Mutations in a nanobody designed against a Snodgrassella RHS repeat protein

The target was an RHS repeat domain-containing protein from unclassified Snodgrassella, possibly a single domain of it, with the sequence: NLTSITNAIGNSSKYQYNAAGQLIGATLPDGRQEYYNVNAAGQLQSYTDPAGHTTRYRRDQRGLVHTRIDAAGRQLGFSYDAYGRLT

The starting nanobody, numbered sequentially rather than by an antibody scheme, had the sequence: QVQLVESGGGLVQAGGTLKLSCAASGSISSAKVMAWYRQAPGKQRELVASIDSDGYTEYADSVKGRFTISKDNAENTLYLRMNSLKPEDTAVYYCKAIYLDLLGLPYYWGQGTQVTVSS

Predicted complex (target, then binder):
């Protein structure tokens, strides 16, 4: 479900953006690539590092990240107060 | 939460110069990417120029050589100097800040400033 690389500024640039102008990728100095999978609101759903390891983000009804799941499936939880501040 | 406020837009004749400013309520030194976008009437919003935390800049082909993006981390302000303006540059210009943190890629938009270039 990764968004395809879209070149909105130019070819082979350091950063890639989709048609909505949201950041979807970055090219490292060595030419390797990071990928950002974003939802329609532009919120990060997953990040894939240049080695192909994917971190996933689960969000609550407010859109706040409540769980980060690394490539090994290990989970880190986040909780927030009524104002959206990390507790 | 970062608030962004653009200023410096206005009416200018073709060939003229404008300098847009985007004042941030928080630190811009830690932003992964700061960028200017524009939206002309009836068109999709497009990326105009970007600058990253290392100072690497990119420009849309239509503005290369005429526009310069820069930032002042101490003043938390992003700039766009626009030279040799053309009527095709007429648009609302928006500032965007993209951060990368443990909560993903939070981003913030400004409200926009109108640039109108008359022939």

All structures and statements about binding come from computational predictions of the interface, and none was tested by experiment.

Step 1 introduced E58L+Y107P into the starting nanobody, the initial template, and the variant was predicted to bind much more weakly. In CDR2, E58 had formed hydrogen bonds with target S13 and the backbone of target K14, while Y107 in CDR3 only grazed target Q22 and G42. A leucine side chain cannot make such bonds, and proline restricts the loop backbone. Either could have mattered, but the variant could not be placed reliably on the target.

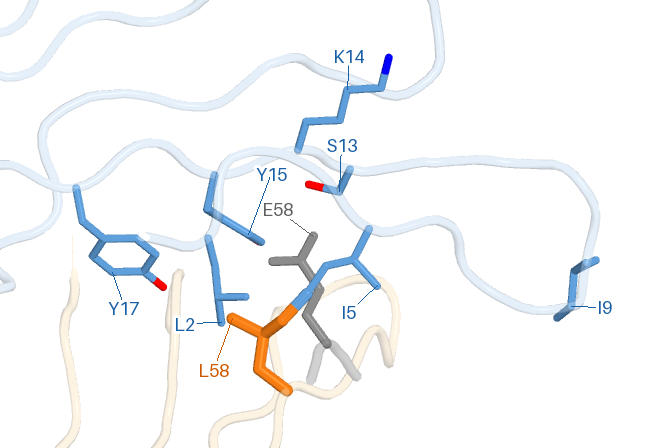
E58L is shown near target S13, K14 and Y15, with the old side chain in gray, the new one in orange and target residues in blue. In every panel, a dashed line is a polar contact in that particular model; a bond that most other predictions lack is treated as absent in the text.

In step 2, V33I left predicted binding about the same. This CDR1 valine had rested against target Y15, and isoleucine, larger by one carbon, also reached target L23. Elsewhere, binder Y37 lost its hydrogen bond to the backbone of target G21, and binder I98 and L105 lost contact with target L23 and Y36, respectively. The gain and losses may have cancelled, and the template was unchanged.

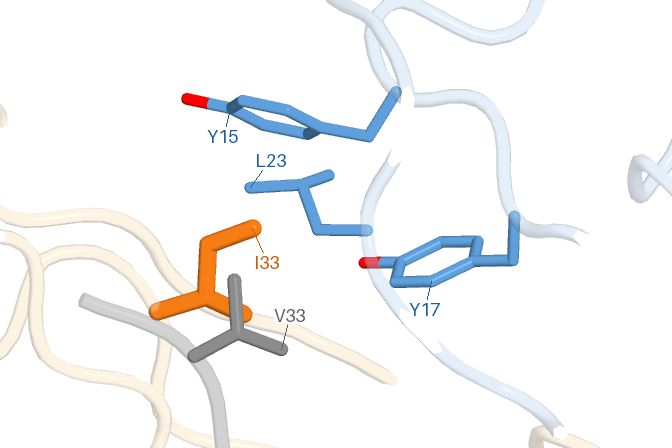
V33I is shown with target Y15, Y17 and L23.

Step 3 tested E58H, which was predicted to bind more weakly. No dependable model of the complex emerged. Histidine is bulkier than glutamate and largely uncharged, so it was probably a poor substitute for the flexible carboxylate that accepted hydrogen bonds from target S13 and the K14 backbone.

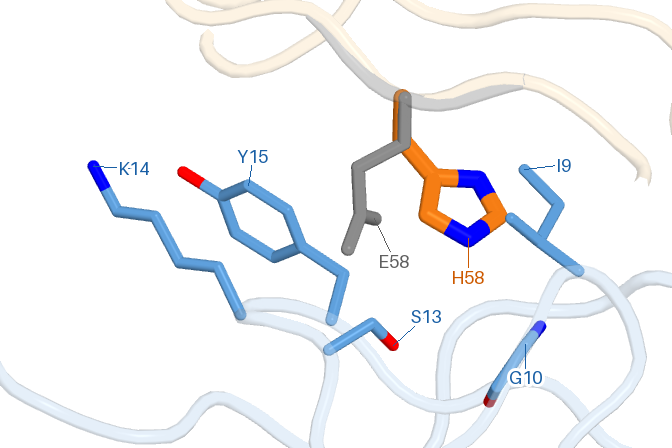
E58H is overlaid on the template's pose, beside target S13, K14 and Y15.

With G104T in step 4, the nanobody was predicted to bind more weakly. G104 in CDR3 had made only glancing contact with target L44 and Y57, and the placement of the variant was uncertain. The contacts did not explain the result, although glycine may have allowed a turn or a close approach that a branched side chain hindered.

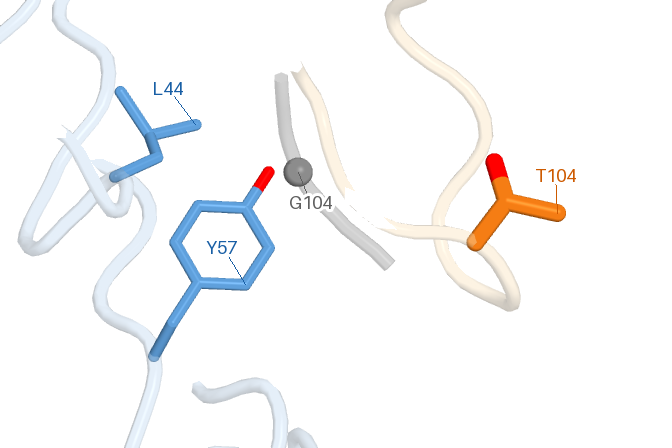
G104T is overlaid on the template's pose, near target L44 and Y57.

Step 5 made the CDR3 mutation L100F, and this variant was predicted to bind more tightly. Leucine had found no consistent partner on the target, whereas phenylalanine lay against target Y47. The longer, flat ring probably suited this strand tyrosine because it could reach it and offer a broad aromatic surface. The L100F variant became the template.

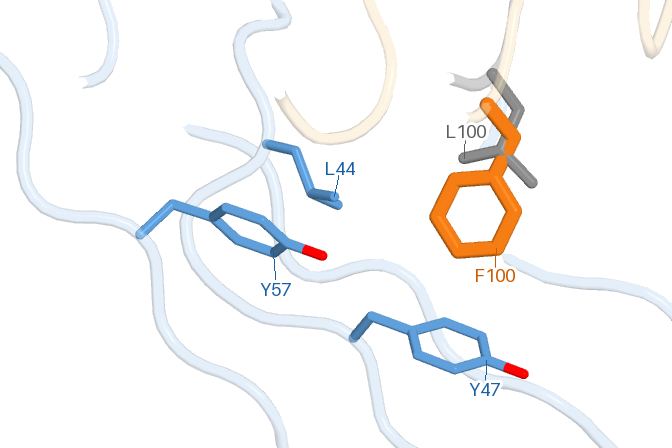
L100F is shown with target L44, Y47 and Y57.

In step 6, E58I+G104K gave a nanobody predicted to bind far more weakly than the new template. Binder E58 had touched target I9 and S13 while keeping its hydrogen bonds, and binder G104 had skirted target L44 and Y57. The pair removed a hydrogen-bond acceptor and put a long, charged chain where there had been none. With no reliable model of the variant, their effects could not be separated.

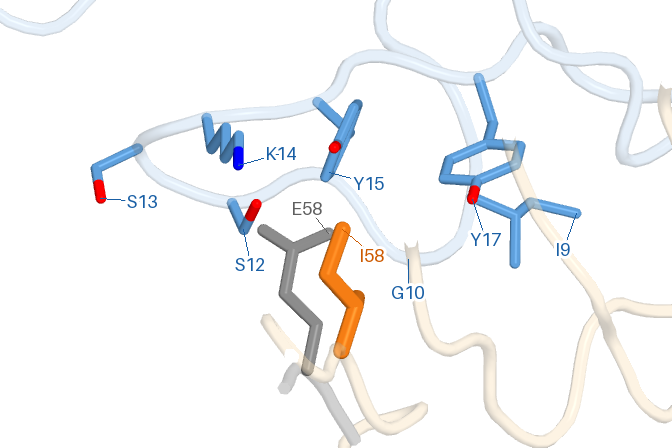
E58I is shown with target I9, S13, K14 and Y15.

Step 7 combined Y56K+L102I, and predicted binding was much weaker. Y56 in CDR2 had lain along target K14 and Y15 and hydrogen-bonded to the K14 backbone, while L102 in CDR3 had leaned on target R68. The variant had no well-defined binding position. Replacing a ring with a positive charge beside target K14 was a plausible cause, though the pairing left this unproven.

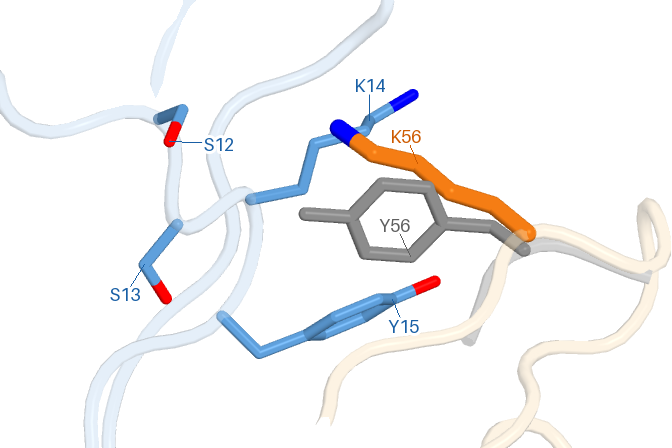
Y56K is shown with target S12, S13, K14 and Y15.

The step 8 variant, E58D+F100R, was predicted to bind much more weakly. The shorter aspartate bonded to target S12 and the S13 backbone, in place of target S13 and the K14 backbone. Arginine still touched target Y47, but brought a charge to a site that had held a nonpolar ring. Binder L47 moved from target I9 to G10, binder Y56 gained a hydrogen bond to target S13, and binder L105 lost target L23. The new contacts apparently did not compensate, and neither mutation could be blamed alone.

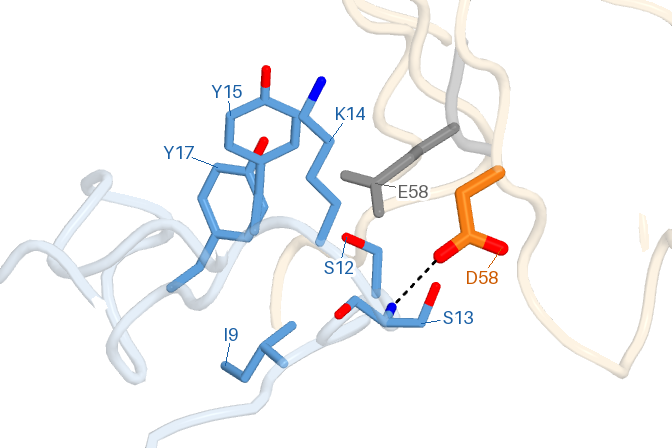
E58D is shown with target I9, S12, S13 and K14.

At step 9, F100I greatly weakened predicted binding. Isoleucine contacted target Y36 instead of Y47. Binder K32 lost both its contact with target L23 and its hydrogen bond to target Y36, and binder L47 parted from target I9. Since leucine had also been inferior to phenylalanine, position 100 seemed to need the reach and shape of the ring as well as hydrophobicity.

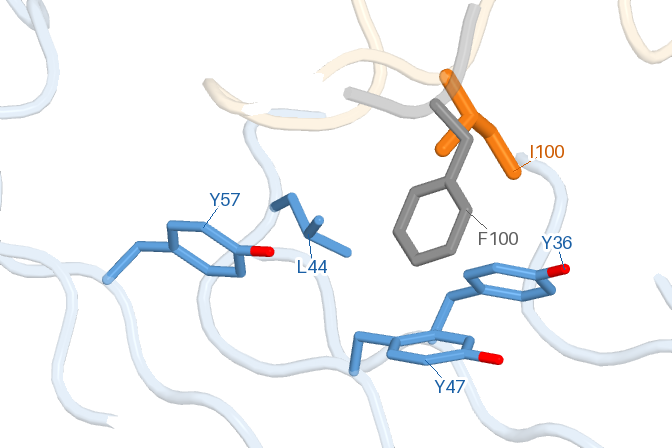
F100I is shown with target Y36, L44, Y47 and Y57.

Step 10 introduced F100L+L105W, and the nanobody was predicted to bind far more weakly. The first mutation removed the ring that met target Y47, reversing step 5. The second replaced a CDR3 leucine nestled among target L23, Y36 and L44. Tryptophan may have been too large for that hydrophobic site, but the complex could not be modelled with confidence and its share of the loss was unknown.

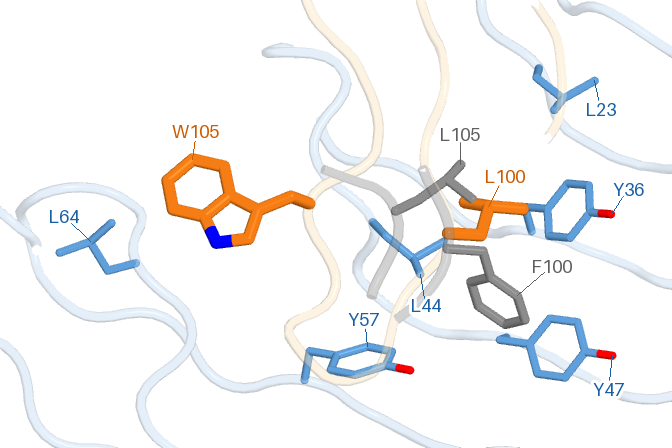
F100L+L105W is shown with target L23, Y36, L44 and Y47.

In step 11, the CDR2 mutation D52S produced a variant predicted to bind much more weakly. Aspartate had made a salt bridge with target K14 and a hydrogen bond to target Y15, whereas serine merely rested against Y15. The nanobody shifted, the salt bridge from binder D54 to target K14 disappeared, and framework residues Y37 and L47 lost their packing against target G21 and I9, respectively. The carboxylate thus appeared to help position the binder as a whole.

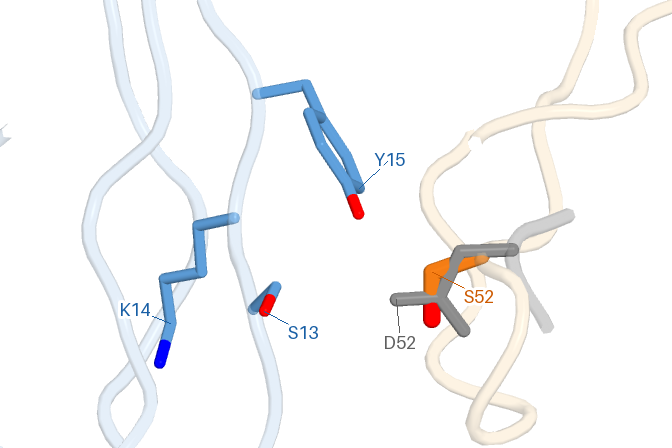
D52S is shown with target S13, K14 and Y15.

Step 12 tested L105V, for which predicted binding was far weaker. No trustworthy arrangement of the complex was obtained, but valine is shorter than leucine and branches nearer the backbone, so it probably could not span target L23, Y36 and L44. Together with the less direct evidence from tryptophan, this suggested a site closely matched to leucine.

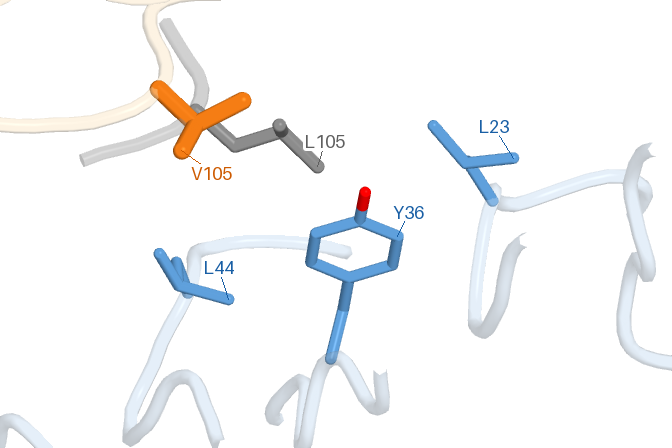
L105V is overlaid on the template's pose, among target L23, Y36 and L44.

With K32F in step 13, the nanobody was predicted to bind much more weakly. In the template, this CDR1 lysine lay against target L23, formed a salt bridge with target E34 and hydrogen-bonded to target Y36. The variant's contacts could not be assigned. Phenylalanine could in principle supply the nonpolar contact but neither polar one, so the mixed surface seemed to suit lysine's hydrocarbon stem and charged tip.

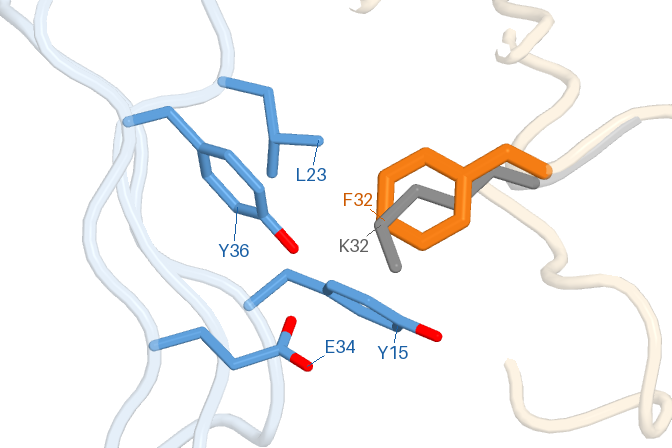
K32F is overlaid on the template's pose, near target L23, E34 and Y36.

In step 14, Y56L weakened predicted binding. Leucine stayed against target K14 but lacked the tyrosine's contact with target Y15 and its hydrogen bond to the K14 backbone. Binder F100 gained a contact with target Y36, which was evidently not enough. The broad ring and polar hydroxyl of tyrosine probably fitted this strand better than a purely aliphatic group.

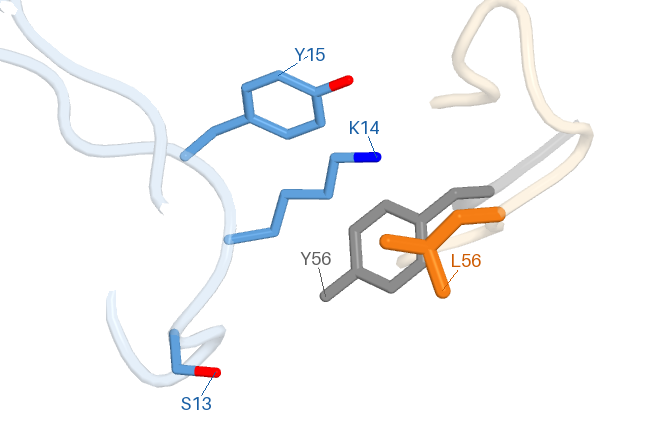
Y56L is shown with target S13, K14 and Y15.

Step 15 combined V33I+L102I, and the variant was predicted to bind more tightly. Binder I33 again added target L23 to its contact with Y15. Where binder L102 had met only target R68, isoleucine also reached target L76 and F78. The wider hydrophobic coverage apparently outweighed losses at binder E58, which gave up its packing against target S13 and its bond to the K14 backbone. V33I had been neutral on an earlier template, but L102I was never tested alone, so the gain could be credited only to the pair. Both mutations joined the template.

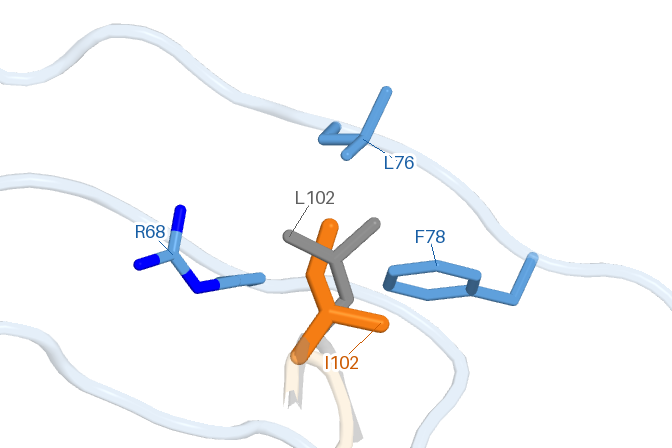
L102I is shown with target R68, L76 and F78.

In step 16, P106A gave a nanobody predicted to bind more tightly. Neither residue at this CDR3 position made steady contact with the target, so the effect was presumably indirect, perhaps through release of the proline's constraint on the loop. The binder shifted, bringing its Y56 against target S13 and P29 and its E58 against target K14. In the framework, Y37 lost its hydrogen bond and packing with target G21, and L47 left target Y17. P106A was carried into the template.

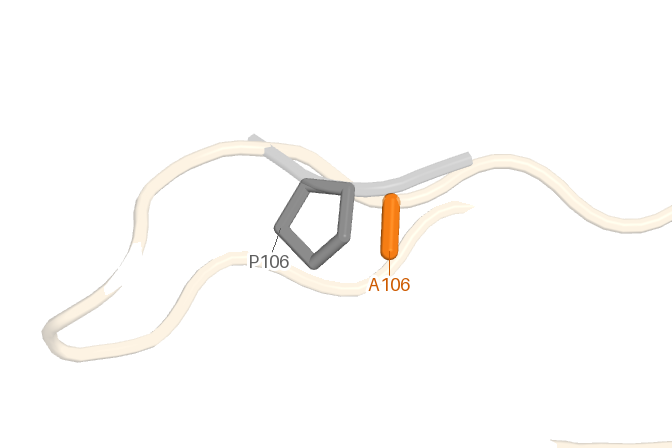
P106A is shown with no target residue close enough to be drawn.

Step 17 introduced G104F+Y107L, and the variant was predicted to bind much more weakly. Binder Y107, marginal at the start, by now lay against target Q22 and hydrogen-bonded to the backbone of target L23. Leucine may have disrupted those contacts, and phenylalanine at 104 may have crowded target L44 and Y57 or strained the loop. The modelled complex was too uncertain to distinguish these explanations, and the template was retained.

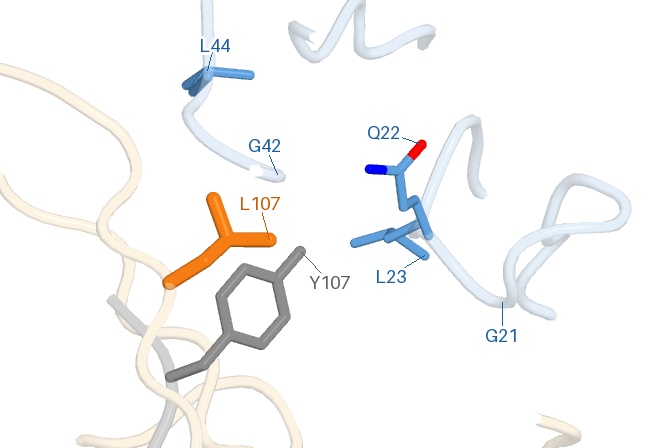
Y107L is shown with target G21, Q22, L23 and G42.

The best design overall was the template from step 16, carrying V33I+L100F+L102I+P106A. Its interface was modelled with confidence, and it was predicted to bind much more tightly than the starting nanobody.

Its sequence was: QVQLVESGGGLVQAGGTLKLSCAASGSISSAKIMAWYRQAPGKQRELVASIDSDGYTEYADSVKGRFTISKDNAENTLYLRMNSLKPEDTAVYYCKAIYFDILGLAYYWGQGTQVTVSS

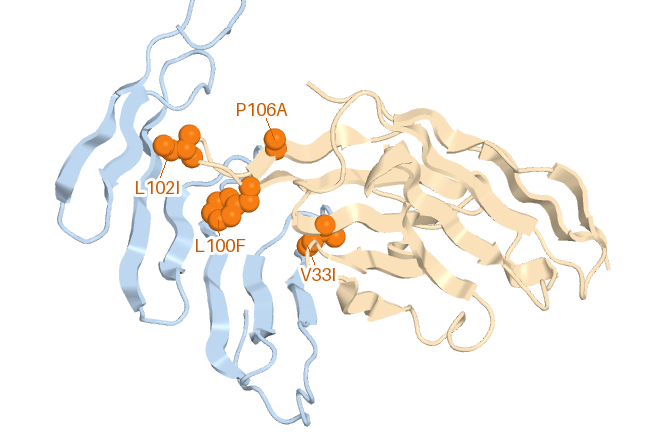
The final complex is shown with the target in pale blue, the binder in pale orange and the side chains that differ from the start as orange spheres.

The predictions favored a CDR3 with closely fitted hydrophobic side chains: an aromatic ring at 100 against target Y36 and Y47, leucine at 105 among target L23, Y36 and L44, and I102 and L103 over the patch formed by target R68, L76 and F78. In CDR1, they favored lysine at 32 facing target L23, E34 and Y36, and accepted valine or isoleucine at 33 against target Y15. In CDR2, they favored aspartate at 52, tyrosine at 56 and glutamate at 58 along target N11 to Y15, although the exact partners changed and the salt bridges to target K14 were absent from the final model. Binder K96 and Y107 added hydrogen bonds to the target backbone at G21 and L23, and alanine was preferred to proline at binder position 106.

The predictions disfavored replacing the binder's charged residues at 32, 52 and 58, exchanging its rings at 56 and 100 for aliphatic side chains, shortening L105 or adding a side chain at G104. Tryptophan at 105 and replacements of Y107 also appeared only in variants predicted to bind much more weakly, though always alongside another mutation.